# Editing a minibinder against a bacterial WYL domain-containing protein

The target was a bacterial WYL domain-containing protein, or possibly one domain of it.

Target sequence: MTTQSHPLISALSAVLTDASERERVPADEIAIHSVEAVDWPDSCLGVPSDGEACSDVVTPGFRVRLARGATYHTDRLGNVRRARRKVHDDTEIRLSYTVSGGIGGWSTTFETDSYRLSEADDEKLRQLITQADFFNVPNVEPTTVIFDGFTRRLKISVGRRQYEVIRGDGIDAEDSAAFHALVAWVEERTPPIFGQSRTTID

Starting binder: NNREELRELGEFLEKDQIDFMKENKVKYEVELIEDKKEGRFYIEFTIDEDASPELVRKANARILNALAEFDREQEKKKKQ

Co-folded model of the target and the binder:
């Protein structure tokens, strides 16, 4: 008996494999959120690469959304493309990170949103927010007042949900590795307070 | 055809979810959603946000197995 797989089996398998490779998570641990049947307007499944010429051939396939936030466009033959996110008002990220304090009252800020971020960075930031369980990270009152200390304020909105986590000198919190990864990603993009002077290189 | 096929598949998966929930004693929903404003319909899978990796693996396997079963059911109908 020759049994051919339903096209969606091939599509889901390819989607999970691609997401697993990109996110370094076992494919069978990536939750599927939704599947939609779509007739794509071209051979690029609605996701052309920069400068790519696509044939105007209607291509039946699927749109697959994963619980981690990735969206994939597929045909019925197991070909997949990771879609650039269309930024909707109810999924837009807005982020503001401020580090302030010290003897001189210094301040540095990083601000961004889904429109300023590359598609890859937007996807990574969404993953970090989810993995950190950011909206449930507790704020902890300072146990000690440190006069020259620094305060870090990370404010994130996803759609209408908004939350701010405050950390800094004098705050003793047991934060998850995932929260530290989120903060590290943000800090990598934040101008340094102390490394700005070029006149001290000598 | 592609849309009609997905609707039939969604109905099959909605029935199959009842067995999955009983077997695993968990909340797991499969819903066929029609968005008339946008002219879209899709199958949505809802699992607890706190689901363990093991539960996710079982849910994924169940979806793939149900798709294979759906194919076998369709083949039988063609022979009748």
């Amino acid at each position: 008996m020759t049994t051919q797989s339903h096209p969606l089996i091939s599509a889901l398998s390819a989607v999970l494999t691609d997401a697993s490779e990109r996110e370094r998570v076992p494919a069978d641990e990536i939750a599927i959120h939704s599947v939609e049947a779509v007739d794509w307007p071209d051979s690029c499944l609605g996701v052309p690469s920069d400068g790519e010429a696509c044939s105007d051939v209607v291509t039946p396939g699927f749109r697959v959304r994963l619980a981690r936030g990735a969206t994939y466009h597929t045909d019925r033959l197991g070909n997949v493309r990771r879609a650039r996110r269309k930024v909707h008002d109810d999924t837009e990220i807005r982020l503001s990170y401020t580090v302030s304090g010290g003897i001189g009252g210094w301040s540095t800020t990083f601000e961004t949103d889904s429109y300023r971020l590359s598609e890859a960075d937007d996807e990574k930031l969404r993953q970090l927010i989810t993995q950190a369980d950011f909206f449930n990270v507790p704020n902890v009152e300072p146990t000690t007042v440190i006069f020259d200390g620094f305060t870090r304020r990370l404010k994130i909105s996803v759609g209408r949900r908004q939350y701010e986590v405050i950390r800094g000198d004098g705050i003793d919190a047991e934060d998850s590795a995932a929260f530290h990864a989120l903060v590290a990603w943000v800090e990598e993009r934040t101008p340094p307070i102390f490394g700005q002077s070029r006149t001290t290189i000598d | 055809n592609n849309r009609e096929e997905l609707r039939e598949l969604g109905e099959f998966l909605e029935k199959d979810q009842i067995d999955f929930m009983k077997e695993n004693k968990v909340k797991y929903e499969v819903e066929l959603i029609e968005d008339k404003k946008e002219g879209r319909f899709y199958i949505e899978f809802t699992i607890d946000e706190d689901a363990s990796p093991e539960l996710v693996r079982k849910a994924n396997a169940r979806i793939l197995n149900a798709l294979a079963e759906f194919d076998r059911e369709q083949e039988k109908k063609k022979k009748q």

All structures and binding effects described here were predicted by computation, and none was measured.

## 1. Ala68Asp and Phe70His

In the binder's second helix, Ala68 grazed target Ile9 and Phe70 rested against target His6. Predicted binding was essentially unaffected by the edits, so the starting design remained the incumbent, the best so far and the parent of the next candidate. Asp68 still grazed Ile9, while His70 made no steady contact, suggesting that the phenylalanine's packing was dispensable.

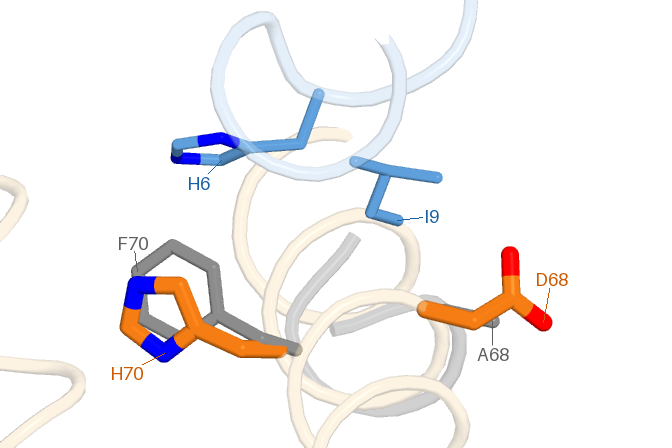
Ala68Asp and Phe70His near target His6 and Ile9, with old side chains gray, new ones orange and target residues blue. Dashes in these pictures mark polar contacts in a single prediction; some don't hold up in repeat predictions, and the text doesn't count them.

## 2. Phe45Leu and Phe70Leu

Phe45, on the binder's second strand, packed against target Ile32 and His33, while binder Phe70 touched target His6. Compared with the incumbent, the candidate was predicted to preserve affinity and was not kept. Leu70 lost steady contact and Leu45 lost Ile32, but packing and backbone hydrogen bonding with His33 persisted, which may have sufficed.

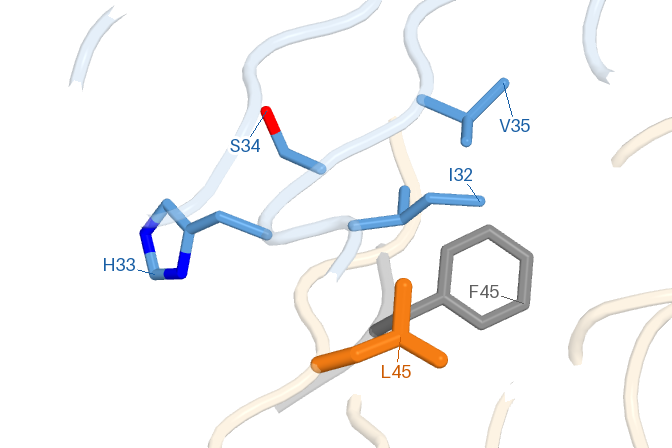
Phe45Leu beside target Ile32 through Val35.

## 3. Asn2Val and Asp71His

Asn2, in the binder's first helix, touched target Pro60 and hydrogen-bonded to Arg76 and the Gly61 backbone. Binder Asp71 bonded to target His6's backbone. In the model, the edits left binding no better or worse. Val2 only packed against target Ala37, while His71 reached target Gln4, Ser5 and His6, possibly offsetting the lost bonds.

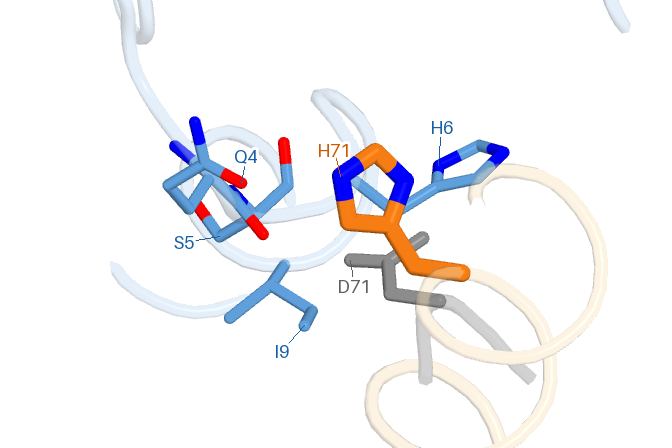
Asp71His with target Gln4, Ser5, His6 and Ile9.

## 4. Arg40Ile and Val56Thr

Binder Arg40, on the second strand, formed a salt bridge with target Glu36, and binder Val56 lay against the target's Glu29–Ala31 loop. Predicted binding was greatly diminished. Ile40 had no steady contact, and Thr56 lost target Ile30. Either removing a long, positive side chain or adding polarity to a packed site could have been responsible.

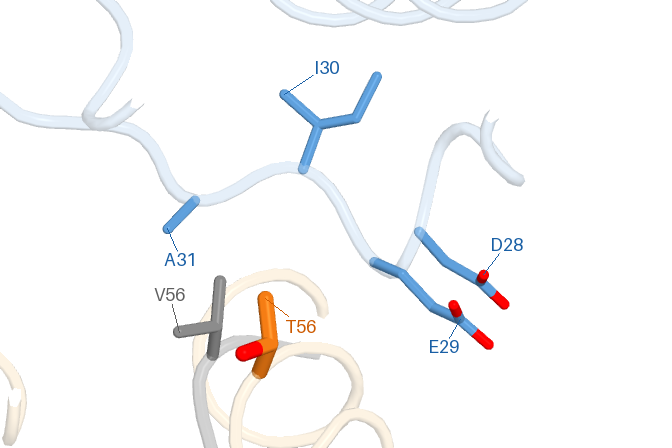
Val56Thr beside target Asp28 through Ala31.

## 5. Phe45Tyr and Glu75Pro

Binder Phe45 sat against target Ile32 and His33, and binder Glu75 brushed target Thr3. The edits were predicted to reduce affinity. Tyr45 kept the old contacts, but Pro75 had no steady partner and binder Asp71 lost its bond to target His6. Proline lacks the backbone NH that helices rely on and may have disturbed the second helix.

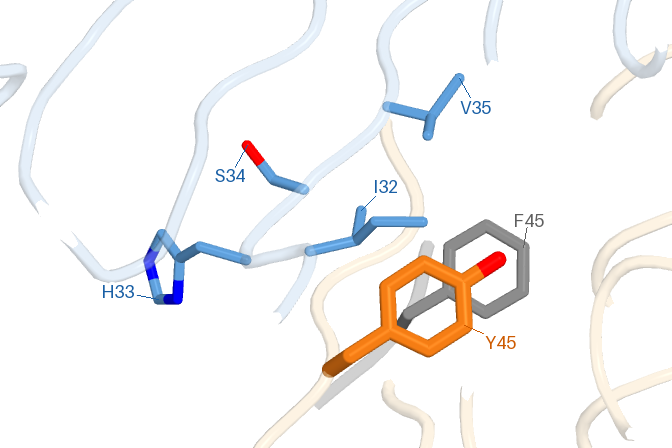
Phe45Tyr alongside target Ile32 through Val35.

## 6. Asn2Gln and Phe41Val

Binder Asn2 engaged target Pro60, Gly61 and Arg76, whereas binder Phe41 skimmed target Glu36 and Ala37. The modelled candidate bound about as well as the incumbent. The longer Gln2 added packing against Ala37 and hydrogen bonds to target Asp39 and the Val38 backbone, while Val41 remained peripheral. The extra contacts brought no evident net benefit.

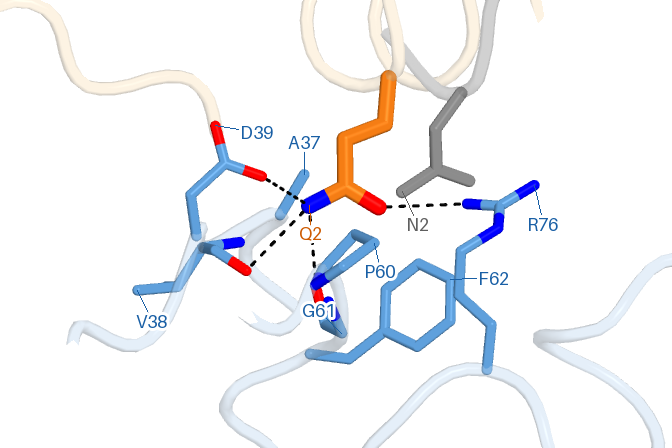
Asn2Gln among target Ala37 through Asp39, Pro60 through Phe62, and Arg76.

## 7. Arg40Lys and Arg57Met

Binder Arg40 paired with target Glu36, and binder Arg57 met target Asp28 through packing and a backbone hydrogen bond. Computed binding was diminished. Lys40 touched Glu36 without the salt bridge. Met57 kept its predecessor's contacts, but binder Asn60 lost its bond to the Asp28 backbone. Either loss might have contributed.

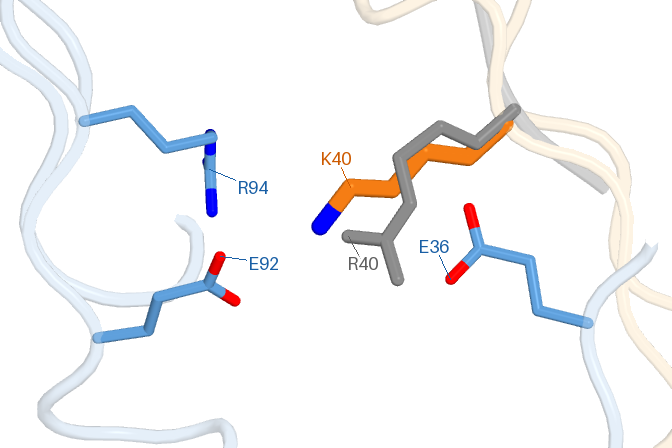
Arg40Lys near target Glu36, Glu92 and Arg94, with the old binder laid onto the new pose.

## 8. Phe41Asn and Phe45Ala

Binder Phe41 lightly touched target Glu36 and Ala37, while binder Phe45 covered target Ile32 and His33. The pair was predicted to reduce affinity sharply. Asn41 stayed marginal, and Ala45 bonded only through its backbone. Binder Leu6 and Leu64 also lost target Val35 and Leu12, respectively, so removing both rings may have loosened hydrophobic packing more widely.

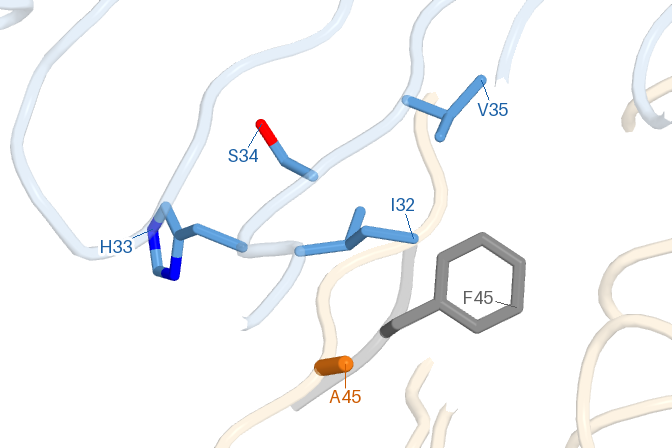
Phe45Ala next to target Ile32 through Val35.

## 9. Leu9Asn and Arg57Lys

Binder Leu9 grazed target His6 and Leu8, and binder Arg57 contacted target Asp28. In the model, the edits left the binder far worse at binding. It could not be placed reliably, so contacts offered no explanation. One possibility was that Leu9 supported the binder's fold in a way polar asparagine could not.

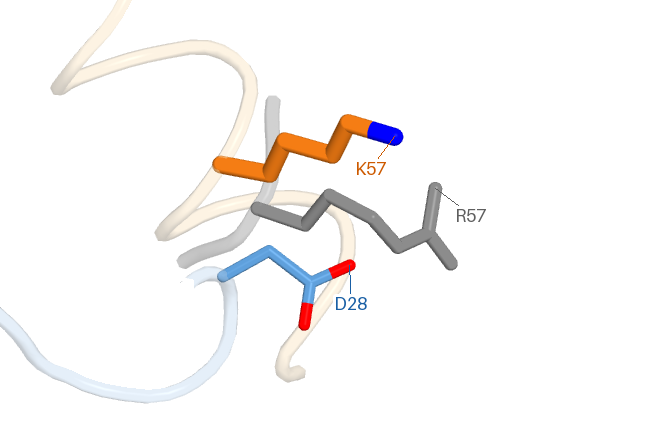
Arg57Lys with target Asp28.

## 10. Asn2Leu and Asn60Val

Binder Asn2 hydrogen-bonded to target Gly61 and Arg76, and binder Asn60 to the backbone of target Asp28 and Ile30. Predicted binding fell steeply, and no trustworthy arrangement emerged. Neither new side chain could form hydrogen bonds. Since candidate 3 had tolerated a nonpolar residue at position 2, suspicion fell more on Asn60Val.

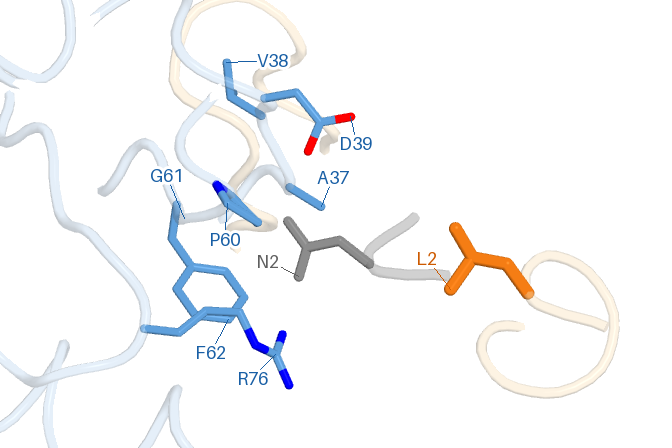
Asn2Leu, laid onto the earlier design's pose, near target residues including Ala37, Pro60, Gly61 and Arg76.

## 11. Phe45Val and Leu67Ile

Binder Phe45 touched target Ile32 and His33, and binder Leu67 leaned on Leu8 and Ile9 in a target helix. The edits were predicted to preserve affinity. Val45 retained only the backbone bond to His33, while Ile67 added target His6 to its partners. A loss and a gain in packing may have cancelled.

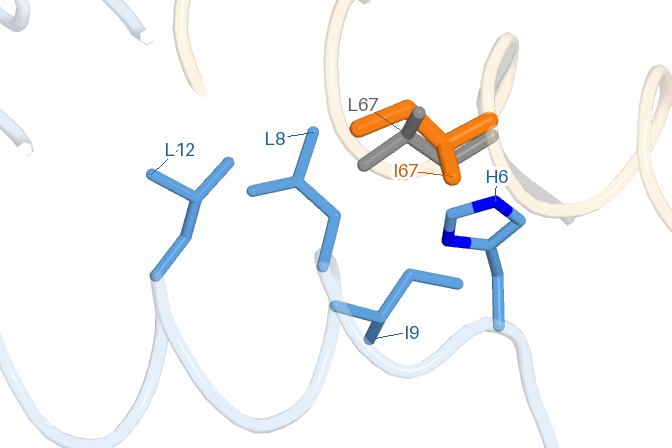
Leu67Ile with target His6, Leu8, Ile9 and Leu12.

## 12. Arg40Lys and Glu75Thr

Binder Arg40 was salt-bridged to target Glu36, and binder Glu75 just reached target Thr3. The modelled binder appeared no better or worse. Thr75 had no steady contact, and Lys40 packed against Glu36 without bridging. The salt bridge therefore seemed nonessential, making Arg57Met the likelier cause of candidate 7's decline.

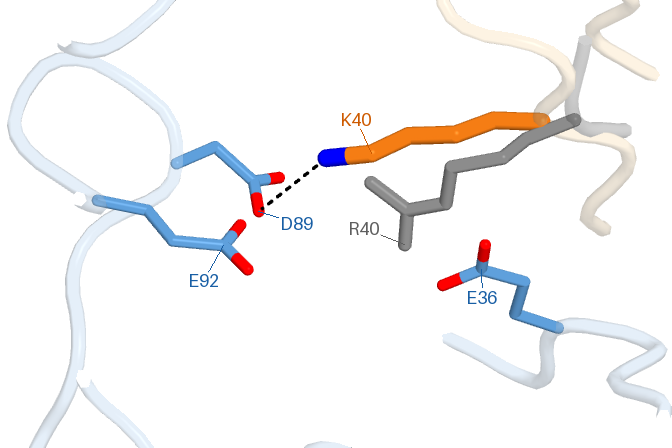
Arg40Lys near target Glu36, Asp89 and Glu92, with the old binder superimposed on the new pose.

## 13. Phe45Ser and Pro53Tyr

Binder Phe45 packed against target Ile32 and His33, and binder Pro53 against target Glu29. Expected binding was severely diminished. Ser45 traded packing for hydrogen bonding, Tyr53 scarcely reached Glu29, and binder Val56 lost its hold on the target's Glu29–Ala31 loop. New contacts apparently could not replace the lost packing.

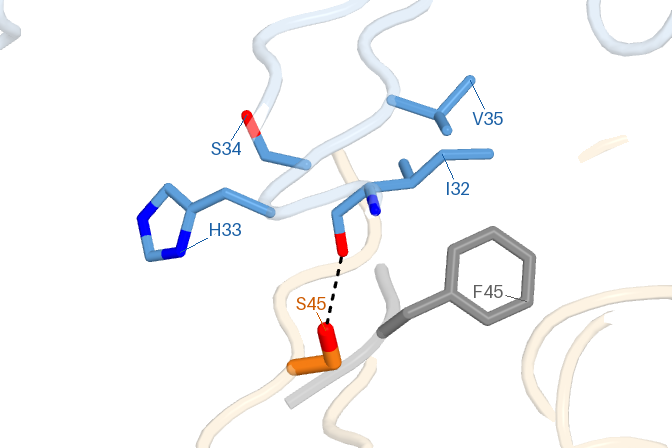
Phe45Ser beside target Ile32 through Val35.

## 14. Phe41Leu and Glu44Asp

Binder Phe41 skimmed target Glu36 and Ala37, and binder Glu44 rested on target His33. The candidate was predicted to match the incumbent's affinity. Leu41 gained a backbone bond with Ala37, and binder Asp35 a salt bridge with target Arg160, perhaps balancing the shorter Asp44's fainter contact with His33.

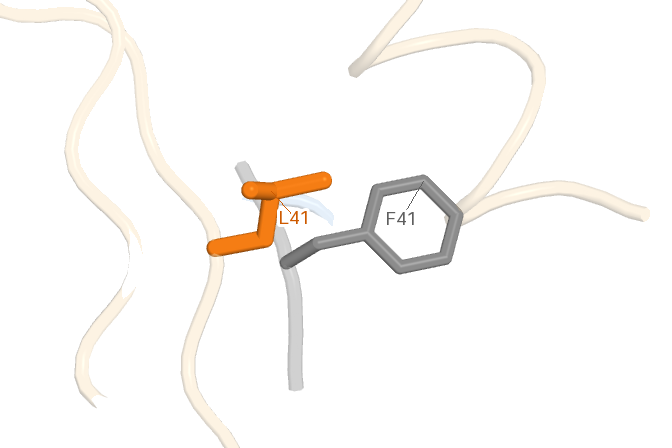
Phe41Leu, with no target residue near enough to be drawn.

## 15. Leu67Ile and Glu75Tyr

Binder Leu67 contacted target Leu8 and Ile9, while binder Glu75 brushed target Thr3. In the model, the edits left the binder better at binding, and both were carried into the new incumbent. Ile67 again added target His6, whereas Tyr75 made no steady contact. Isoleucine's branching may have suited this surface, although Leu67Ile was never tested alone.

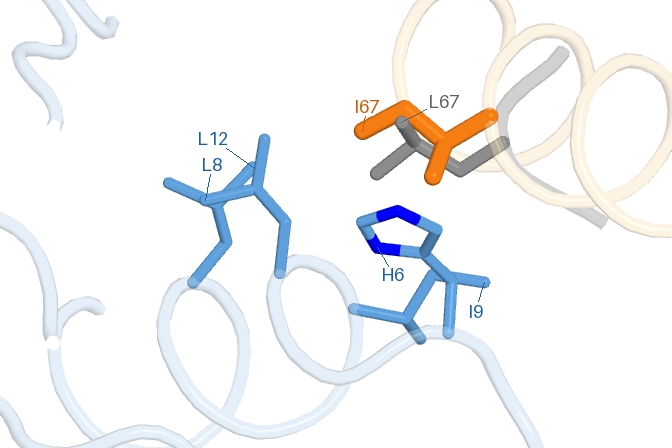
Leu67Ile against target His6, Leu8, Ile9 and Leu12.

## 16. Asn2Gln and Asp71Gln

In the new incumbent, Asn2 touched target Ala37 and bonded to Gly61 and Arg76, while binder Asp71 packed against target His6. Predicted binding was enhanced, and this candidate became the incumbent.

Gln2 packed against target Ala37 and Pro60 and bonded to Asp39, Arg76 and the Val38 backbone. Gln71 touched target Thr2 and His6 and bonded to the backbone of Gln4 and His6. Glutamine's reach and its ability to donate hydrogen bonds, which aspartate lacks, plausibly helped, though neither edit was isolated.

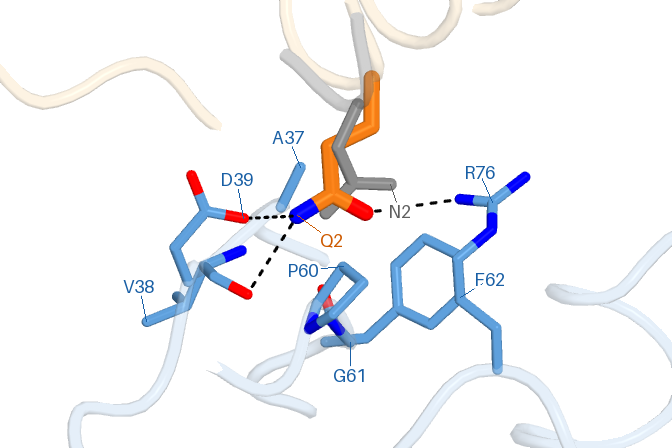
Asn2Gln with target Ala37 through Asp39, Pro60 through Phe62, and Arg76.

## 17. Tyr42Trp and Tyr75Gln

Binder Tyr42 lay across target Ser34 and Glu36, and binder Tyr75 had no steady partner. The edits were predicted to preserve affinity and were not adopted. Trp42 kept only Glu36, against which binder Arg40 no longer packed. Gln75 also lacked steady contact, suggesting that tyrosine was not specifically needed there.

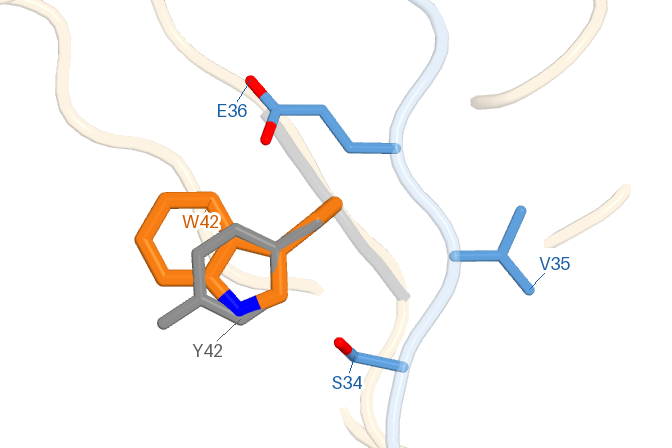
Tyr42Trp near target Ser34 through Glu36, with the old binder laid onto the new pose.

## 18. Phe41Val and Tyr42Trp

Binder Phe41 grazed target Glu36 and Ala37, while binder Tyr42 covered target Ser34 and Glu36. The modelled candidate bound worse than the incumbent. Val41 stayed peripheral, Trp42 lost Ser34, and binder Glu44 lost target His33. New salt bridges formed, but binder Arg40 also approached the like-charged target Arg65. Each edit had been tolerated in another pairing, so changing these neighbours together may have unsettled the strand.

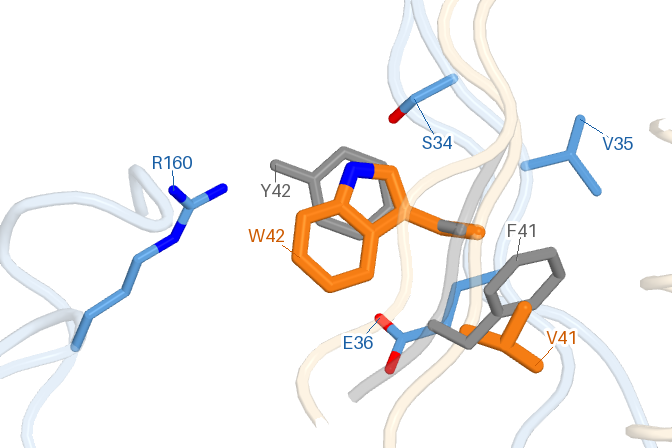
Tyr42Trp and Phe41Val near target Ser34 through Glu36 and Arg160, with the old binder superimposed on the new pose.

## What the predictions favored

The best design was candidate 16, which carried Asn2Gln, Leu67Ile, Asp71Gln and Glu75Tyr. It had a confidently modelled interface and was predicted to bind better than the start.

Final binder: NQREELRELGEFLEKDQIDFMKENKVKYEVELIEDKKEGRFYIEFTIDEDASPELVRKANARILNAIAEFQREQYKKKKQ

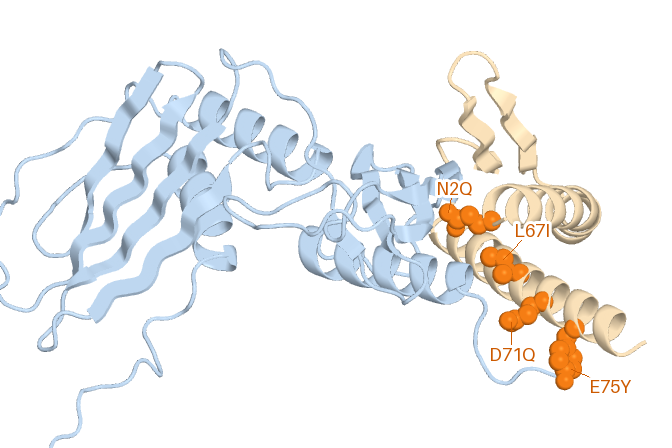
The final complex, with the target pale blue, the binder pale orange and side chains that differ from the start as orange spheres.

Because edits came in pairs, preferences at single positions remained inferences. The predictions favored a binder strand paired with the target's, joining binder Ile43 and Phe45 to target Val35 and His33 through their backbones. Position 45 suited phenylalanine, leucine or valine, and position 40 a long, positive side chain beside target Glu36.

Hydrophobic packing came from binder Leu6 on target Val35–Ala37, and from binder Leu64 and Ile67 on the target's Leu8–Leu12 helix. Binder Pro53, Val56, Arg57 and the amide of Asn60 held the target's Asp28–Ala31 loop and seemed best retained. At binder positions 2 and 71, the predictions favored glutamines that reached the target's backbone.

Pairs that put alanine or serine at binder position 45, isoleucine at 40, asparagine at 9 or proline at 75 were disfavored, as were Phe41Val with Tyr42Trp and every pair that altered a loop-holding residue.